Scientist: A tryptophan sits amid the leucines on the helical face of our target, the conjugal transfer relaxosome component TraJ from Nitrosomonas, and an 83-residue minibinder is modelled against that face.

The target sequence is MSKTNPKNKRKYKLHLRVPVEPEEGKIIREQAENCGLSISEYLKKLGLGYEPTSIMDNQKVNELAKINGDLGRLGGLLKLWLSDDRRAAHFDKKTINGLLKDIEETRTQMTAIMMKIINSKK

The starting binder is SEEEEELSELIEEVGEAKNVIEDLIAEFEEIEELEEEIEEEESEEKVEAKEKLKKVIEKLYEAIEKLQEKLKKLKSKLKKLLA

The predicted pose of the binder on its target:
């Protein structure tokens, strides 16, 4: 009885040849490096219809996430101060509520942008 | 691309806003410390703590105004990117 391997290991042993001019090779290599992928994996993802995520775009999402967290921390602090009459007496409640509203609106929009960046890379 | 350039500008504005947010958080913490000092003291230190508290509250309002200006810029850029 011949044995068949249900795991398709030949998929990783099949090699597709992509002849390129030297300048084309440089461009493809740079694009793969920008995504943190080998040339083979980069071309495979493109050929399968995926758009690989660039390292730069991931860094941008991480930076947005950091300030979104900081805004959340500040928003929580503002809510705490508004809930305590003694602390709230130091401030004009209208000013603090205005800032809280600005924070919440900004965070909502930043979350939307981060999701847009993540989803555009599929 | 135009979208990439606008996102890079947004990230720069985010970095500027972060410093103002950190200042605000520190000023709120200082106000809380000064309030505790005022409640515990009965004499000259209470007067000095009240003067410090007045100055920190003034700084806080300045930082709030700065942050609102930064958030206005951020919201404008975010709206453009979401359109």
């Amino acid at each position: 009885m011949s044995k068949t391997n249900p795991k398709n290991k030949r998929k990783y042993k099949l090699h597709l040849r992509v002849p390129v001019e030297p300048e084309e090779g440089k461009i493809i290599r740079e694009q793969a490096e920008n995504c943190g992928l080998s040339i083979s994996e980069y071309l495979k993802k493109l050929g399968l219809g995926y758009e690989p995520t660039s390292i730069m775009d991931n860094q941008k999402v991480n930076e947005l996430a950091k300030i979104n967290g900081d805004l959340g921390r500040l928003g929580g602090l503002l809510k705490l101060w508004l809930s305590d009459d003694r602390r709230a007496a130091h401030f004009d409640k209208k000013t603090i509520n205005g800032l809280l509203k600005d924070i919440e609106e900004t965070r909502t929009q930043m979350t939307a942008i981060m999701m847009k960046i993540i989803n555009s890379k599929k | 691309s135009e979208e990439e350039e606008e996102l890079s500008e947004l990230i720069e504005e985010v970095g500027e806003a972060k410093n103002v947010i950190e200042d605000l958080i520190a000023e709120f913490e200082e106000i809380e410390e000064l309030e505790e000092e005022i409640e515990e003291e009965e004499s000259e230190e209470k007067v000095e703590a009240k003067e410090k508290l007045k100055k920190v509250i003034e700084k806080l309002y300045e930082a709030i105004e700065k942050l609102q200006e930064k958030l206005k810029k951020l919201k404008s850029k975010l709206k453009k990117l979401l359109a």

Colleague: That tryptophan is the target's Trp81, and the binder lays two helices along the surrounding surface. Every structure and binding outcome here is a computed prediction, with no measurement behind it.

Scientist: Does Ser8Lys, in the binder's first helix, improve, impair or maintain binding?

Colleague: It likely maintains it. Ser8 only grazes the target's Lys60, and lysine finds no steady partner, so the position seems peripheral. The starting design remains the current lead.

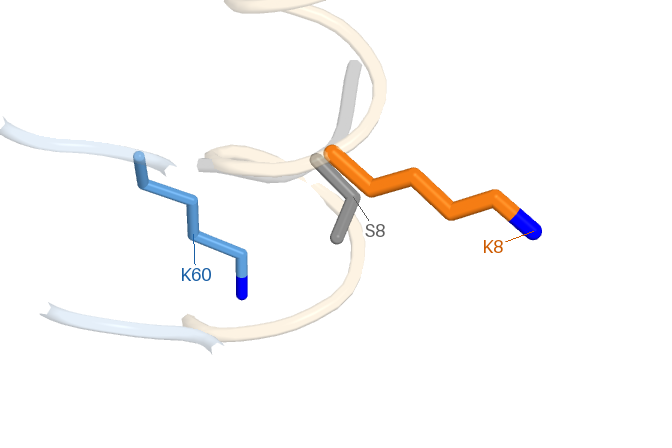
Ser8Lys near the target's Lys60, with the old side chain gray, the new one orange and target residues blue. Dashes in these pictures mark polar contacts in a single prediction; the discussion ignores those that don't recur across predictions.

Scientist: Is binding stronger or weaker with Lys18Gln, further along that helix?

Colleague: Stronger, by prediction. Lys18 forms a salt bridge with the target's Asp70, whereas glutamine packs against the target's Ile67. A neutral side chain may be easier to bury beside that hydrophobic residue. This mutant becomes the current lead.

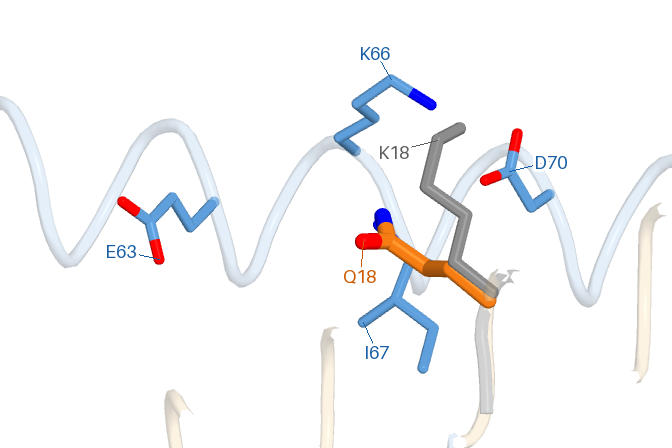
Lys18Gln with the target's Glu63, Lys66, Ile67 and Asp70.

Scientist: How does Ile21Val stack up against the current lead?

Colleague: Roughly level in predicted binding. Ile21, in the first helix, rests on the target's Ile67, Asp70 and Leu71. The smaller valine keeps the latter two and trades Ile67 for Leu74. Either branched side chain seems adequate, and isoleucine stays.

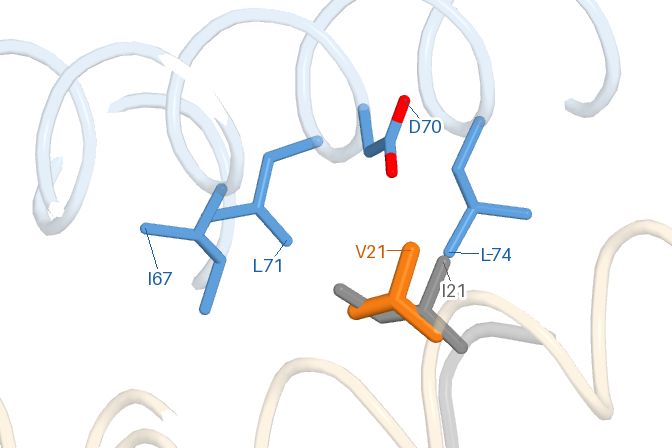
Ile21Val with the target's Ile67, Asp70, Leu71 and Leu74.

Scientist: Does Leu7Phe, early in the first helix, impair binding?

Colleague: No, predicted binding is left intact. Both side chains lie against the target's Lys60 and Ile117. The ring apparently fits but reaches nothing new, so we keep leucine.

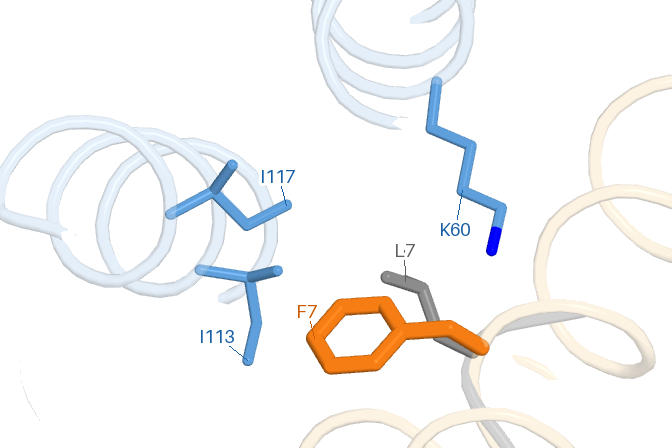
Leu7Phe with the target's Lys60, Ile113 and Ile117.

Scientist: Would Leu24Phe count as an affinity-maturing mutation?

Colleague: No, it erodes predicted affinity. Leu24, midway along the first helix, touches the target's Leu74. Phenylalanine meets the target's Trp81 and Phe91 instead, in a shifted pose that separates binder Leu7 from target Ile117. The ring may be too bulky for the original fit.

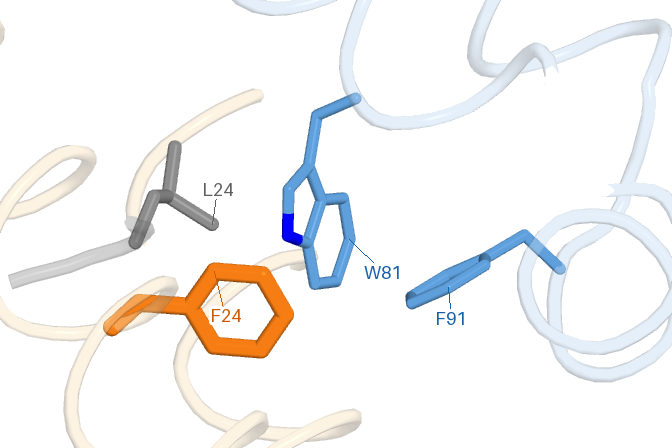
Leu24Phe with the target's Trp81 and Phe91, the old binder superimposed on the new pose.

Scientist: Suppose I claim that Glu3Val makes a better binder. Do you agree?

Colleague: I disagree; it is predicted to bind far worse. In the current lead, Glu3 forms a salt bridge from the start of the first helix to the target's Lys116. Valine has no steady contact, and the pose shifts, pulling binder Leu24 off target Leu74 and binder Phe28 off target Leu77.

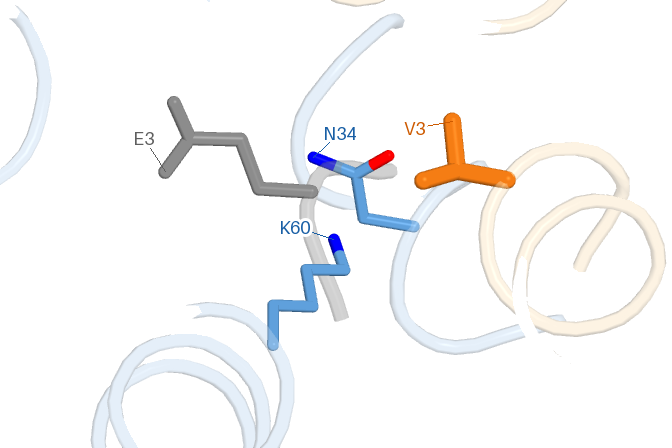
Glu3Val with the target's Asn34 and Lys60, the old binder superimposed on the new pose.

Scientist: What is your estimate for Glu3Asp: improved, impaired or maintained binding?

Colleague: Likely maintained. Aspartate also loses the bridge to the target's Lys116, so that loss alone cannot explain the valine result. Perhaps the negative charge matters, since it suits the amino end of a helix. Glu3 stays.

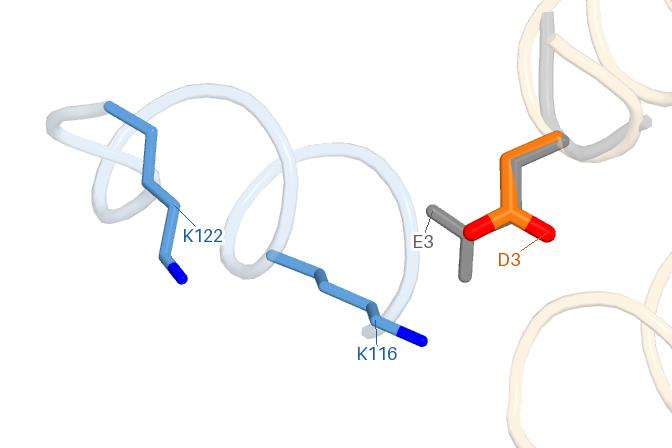
Glu3Asp with the target's Lys116 and Lys122.

Scientist: Stronger or weaker with Tyr61Asn, in the second helix?

Colleague: Neither; the prediction is about equal. Tyr61 lies against the target's Phe91 and Thr95 and hydrogen bonds to the backbone of its Asp92. Asparagine retains only the Phe91 contact, suggesting the others are dispensable. The current lead is unchanged.

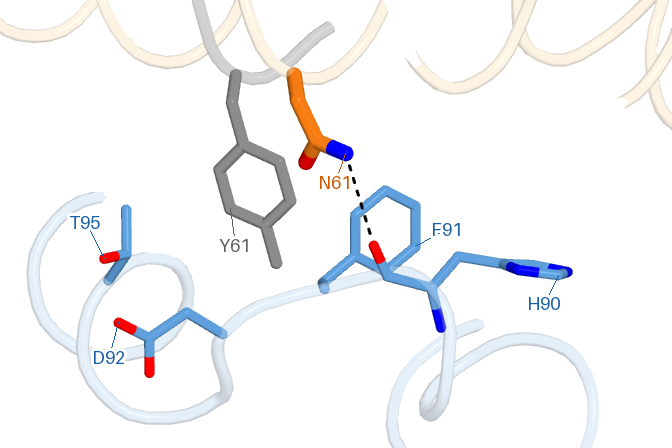
Tyr61Asn with the target's His90, Phe91, Asp92 and Thr95.

Scientist: Where does Leu67Phe stand against the current lead?

Colleague: About level, as modelled. The binder's Leu67, in the second helix, touches the target's Leu99, and phenylalanine adds the target's Leu71, Leu74 and Ile103. However, the binder's own Leu71 loses Ile103, and its Lys75 loses target Thr106. Gains and losses may cancel, and leucine stays.

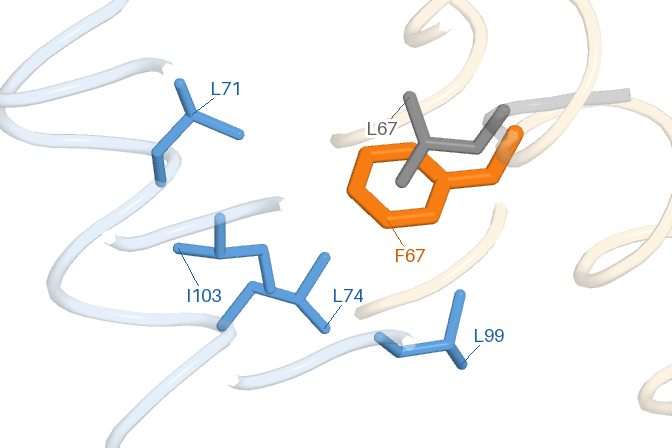
Leu67Phe with the target's Leu71, Leu74, Leu99 and Ile103.

Scientist: Does Leu82Gly, at the end of the second helix, hurt binding?

Colleague: Yes, predicted binding is impaired. Leu82 covers the target's Gln109, Ala112 and Ile113. Glycine holds no steady contact, and the binder adopts a different pose. That leucine probably anchors the end of the helix.

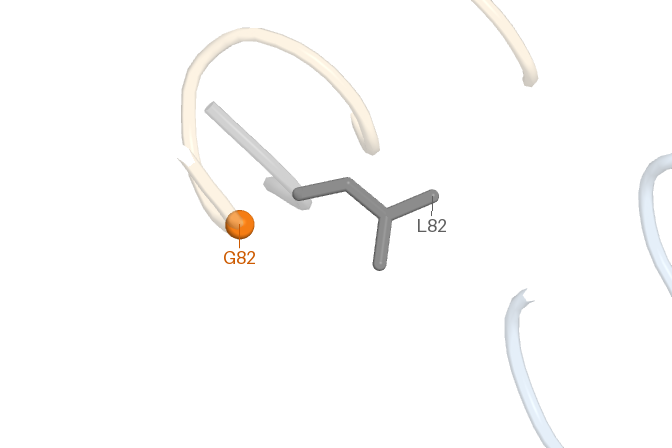
Leu82Gly, the old binder superimposed on the new pose, with no target residue near enough to draw.

Scientist: Would Leu24Met mature affinity?

Colleague: No, predicted affinity stays flat. Methionine touches the target's Leu74 just as leucine does. Its flexible chain presumably adapts to a space that the rigid phenylalanine ring does not suit. We keep Leu24.

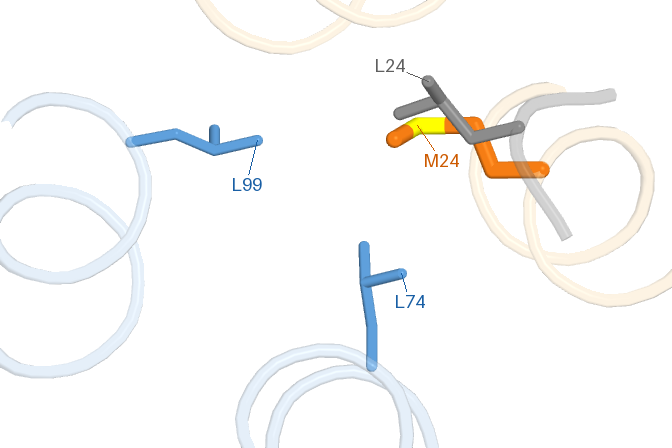
Leu24Met with the target's Leu74 and Leu99.

Scientist: Say Leu71Lys, in the binder's second helix, gives a better binder. Agree or disagree?

Colleague: Disagree; predicted binding is far worse. The binder's Leu71 nestles against the target's Leu71, Asp102, Ile103 and Thr106. With lysine, no reliable arrangement of the complex emerges, so its contacts are unknown. Burying a charge there is probably costly, even with Asp102 nearby.

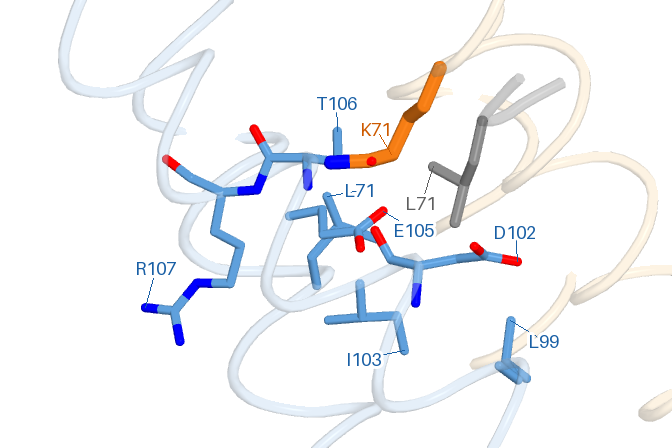
Leu71Lys placed on the earlier design's pose, with target residues including Leu71, Leu99, Asp102, Ile103 and Thr106.

Scientist: Would you expect Glu35Ile, late in the first helix, to improve, impair or maintain binding?

Colleague: It likely improves it. Glu35 touches the target's Trp81, forms a salt bridge with its Arg87 and hydrogen bonds to its His90. Isoleucine gives up those polar links and packs against Trp81 and His90, whose rings may prefer a nonpolar neighbor. Binder Gln18 also gains a hydrogen bond to target Asp70. The current lead is now Lys18Gln + Glu35Ile.

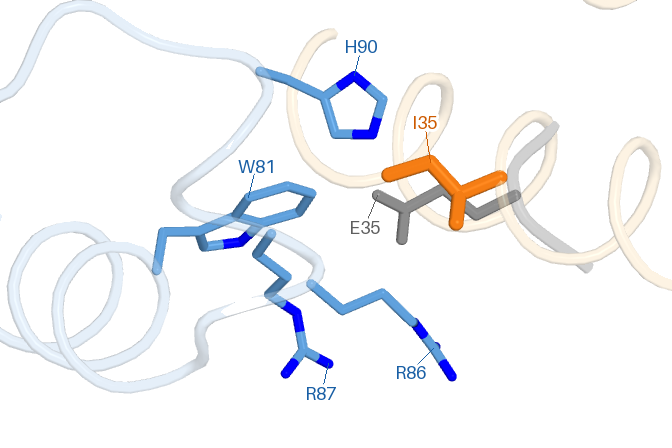
Glu35Ile with the target's Trp81, Arg86, Arg87 and His90.

Scientist: And Ile35Lys: stronger or weaker?

Colleague: Weaker, the prediction says. Lysine keeps the target's His90 but loses its Trp81, and brings positive charge near its Arg86 and Arg87. With both charged residues behind isoleucine, this spot appears to favor hydrophobic packing. Ile35 stays.

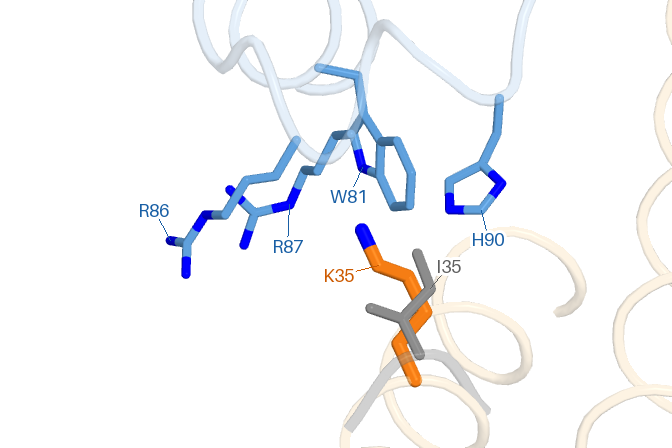
Ile35Lys with the target's Trp81, Arg86, Arg87 and His90.

Scientist: How does Leu82His compare with the current lead?

Colleague: Far behind it in predicted binding. Histidine leaves the target's Gln109, Ala112 and Ile113 for its Ser120. The pose shifts, and binder Leu7 and Leu10 lose their hydrophobic contacts too. Like glycine, this polar ring seems unable to replace the leucine anchor.

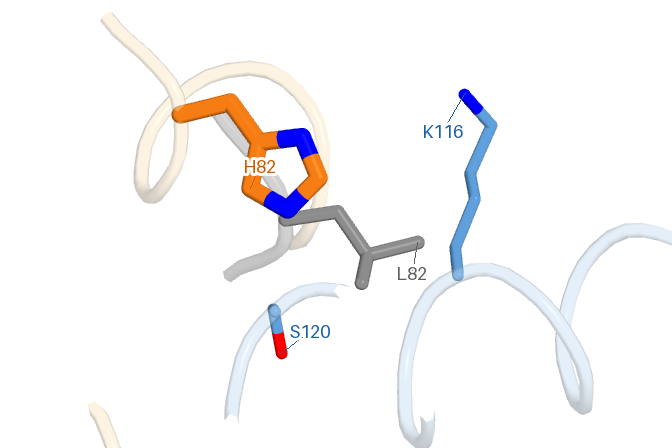
Leu82His with the target's Lys116 and Ser120, the old binder superimposed on the new pose.

Scientist: Does Leu71Phe in the binder impair binding?

Colleague: Yes, it is predicted to. Phenylalanine keeps the target's Asp102, Ile103 and Thr106 and also reaches its Leu71 and Leu99. But binder Gln68 loses a hydrogen bond to Asp102, and binder Lys75 comes away from target Thr106 and Gln109. The larger ring may prop its neighbors off the surface, so leucine stays.

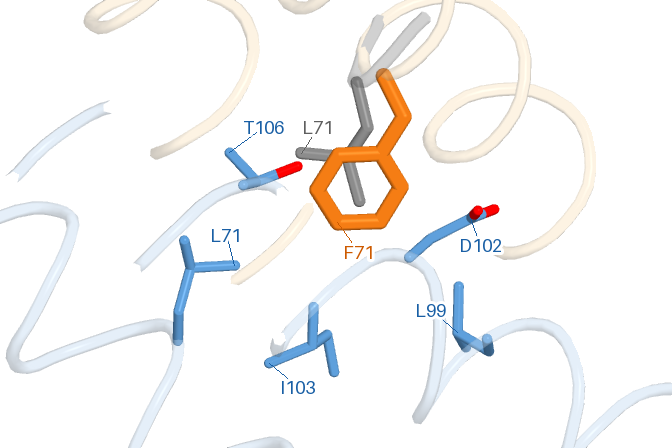
Leu71Phe with the target's Leu71, Leu99, Asp102, Ile103 and Thr106.

Scientist: Is Ile25Phe, in the first helix, affinity-maturing?

Colleague: No, computed affinity is about the same. Ile25 only brushes the target's Leu74 and Leu77, while phenylalanine packs on both and on the target's Arg73. The contacts don't explain why that brings no gain. The current lead keeps isoleucine.

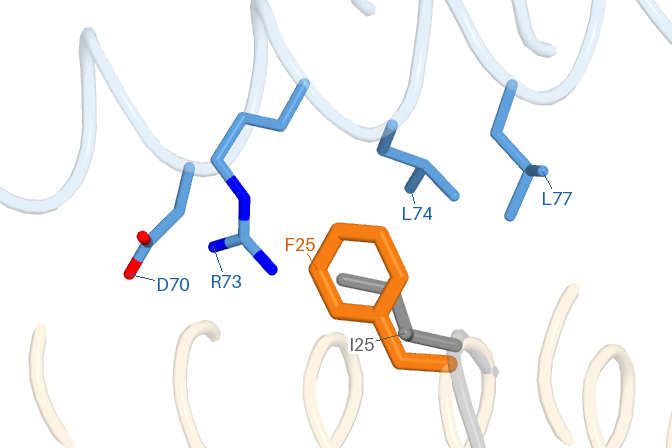
Ile25Phe with the target's Asp70, Arg73, Leu74 and Leu77.

Scientist: Would you agree that Leu67Pro binds better than the current lead?

Colleague: No, it is expected to bind far worse. The contact with the target's Leu99 disappears, the pose shifts, and binder Leu7 and Leu10 lose their partners. Proline lacks the backbone hydrogen a helix needs, so it probably distorts the second helix, which leucine and phenylalanine can both support.

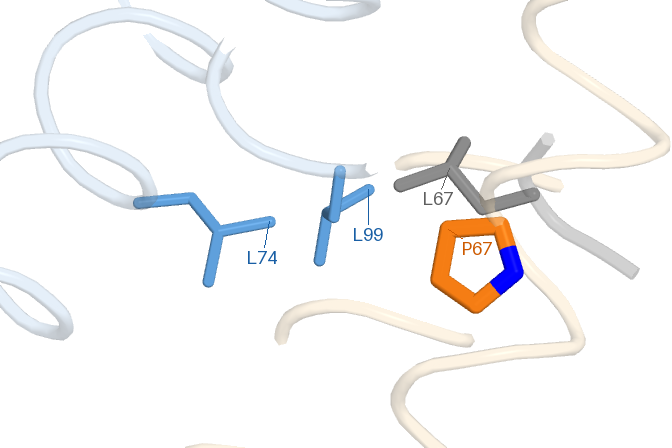
Leu67Pro with the target's Leu74 and Leu99.

Scientist: Does Lys75Arg, in the second helix, improve, impair or maintain binding?

Colleague: It likely maintains it. Both residues form salt bridges with the target's Asp102 and Glu105 and lie against its Thr106 and Gln109. Arginine adds hydrogen bonds to Thr106 and the Asp102 backbone, but either positive side chain seems sufficient. Lysine stays.

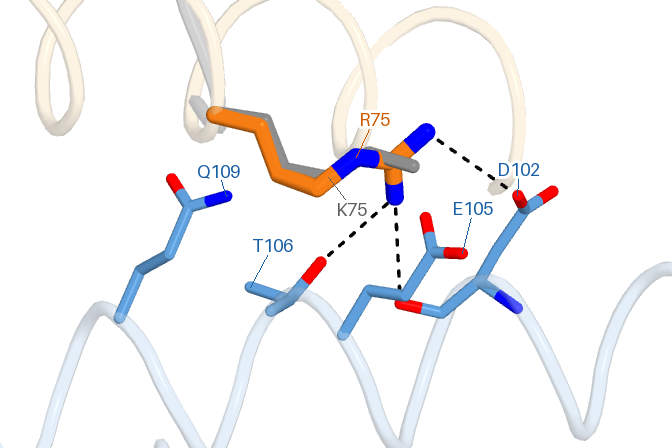
Lys75Arg with the target's Asp102, Glu105, Thr106 and Gln109.

Scientist: Which design is best overall?

Colleague: Lys18Gln + Glu35Ile, which is predicted to bind far better than the starting design, with a confidently modelled interface.

Its sequence is SEEEEELSELIEEVGEAQNVIEDLIAEFEEIEELIEEIEEEESEEKVEAKEKLKKVIEKLYEAIEKLQEKLKKLKSKLKKLLA

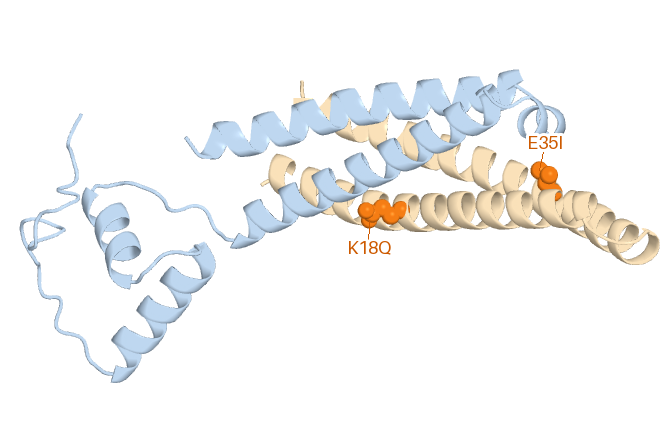
The final complex, with the target pale blue, the binder pale orange and the side chains that differ from the start as orange spheres.

Scientist: So what does this target want from a binder?

Colleague: The predictions favor a long hydrophobic seam with closely fitted side chains. On the binder's second helix, they favor leucine at 71 against target Ile103 and Thr106, and leucine at 82 against target Ala112 and Ile113. On the first helix, they favor leucine or methionine at 24 against target Leu74, isoleucine at 35 against target Trp81 and His90, and neutral glutamine at 18 beside target Ile67 and Asp70. Binder Phe28, Ile31 and Leu78 also line the seam, though no mutant tests them.

Around the edges, the predictions accept either acid at binder position 3 and either lysine or arginine at 75, facing target Asp102 and Glu105. Binder positions 7, 8, 21, 25, 61 and 67 each tolerate a substitution without gaining from it.

They disfavor phenylalanine at binder position 24 or 71, a charge at 35, lysine at 71, glycine or histidine at 82, valine at 3 and proline at 67. Throughout, a side chain that fits without disturbing the pose seems to matter more than one that simply touches more of the target.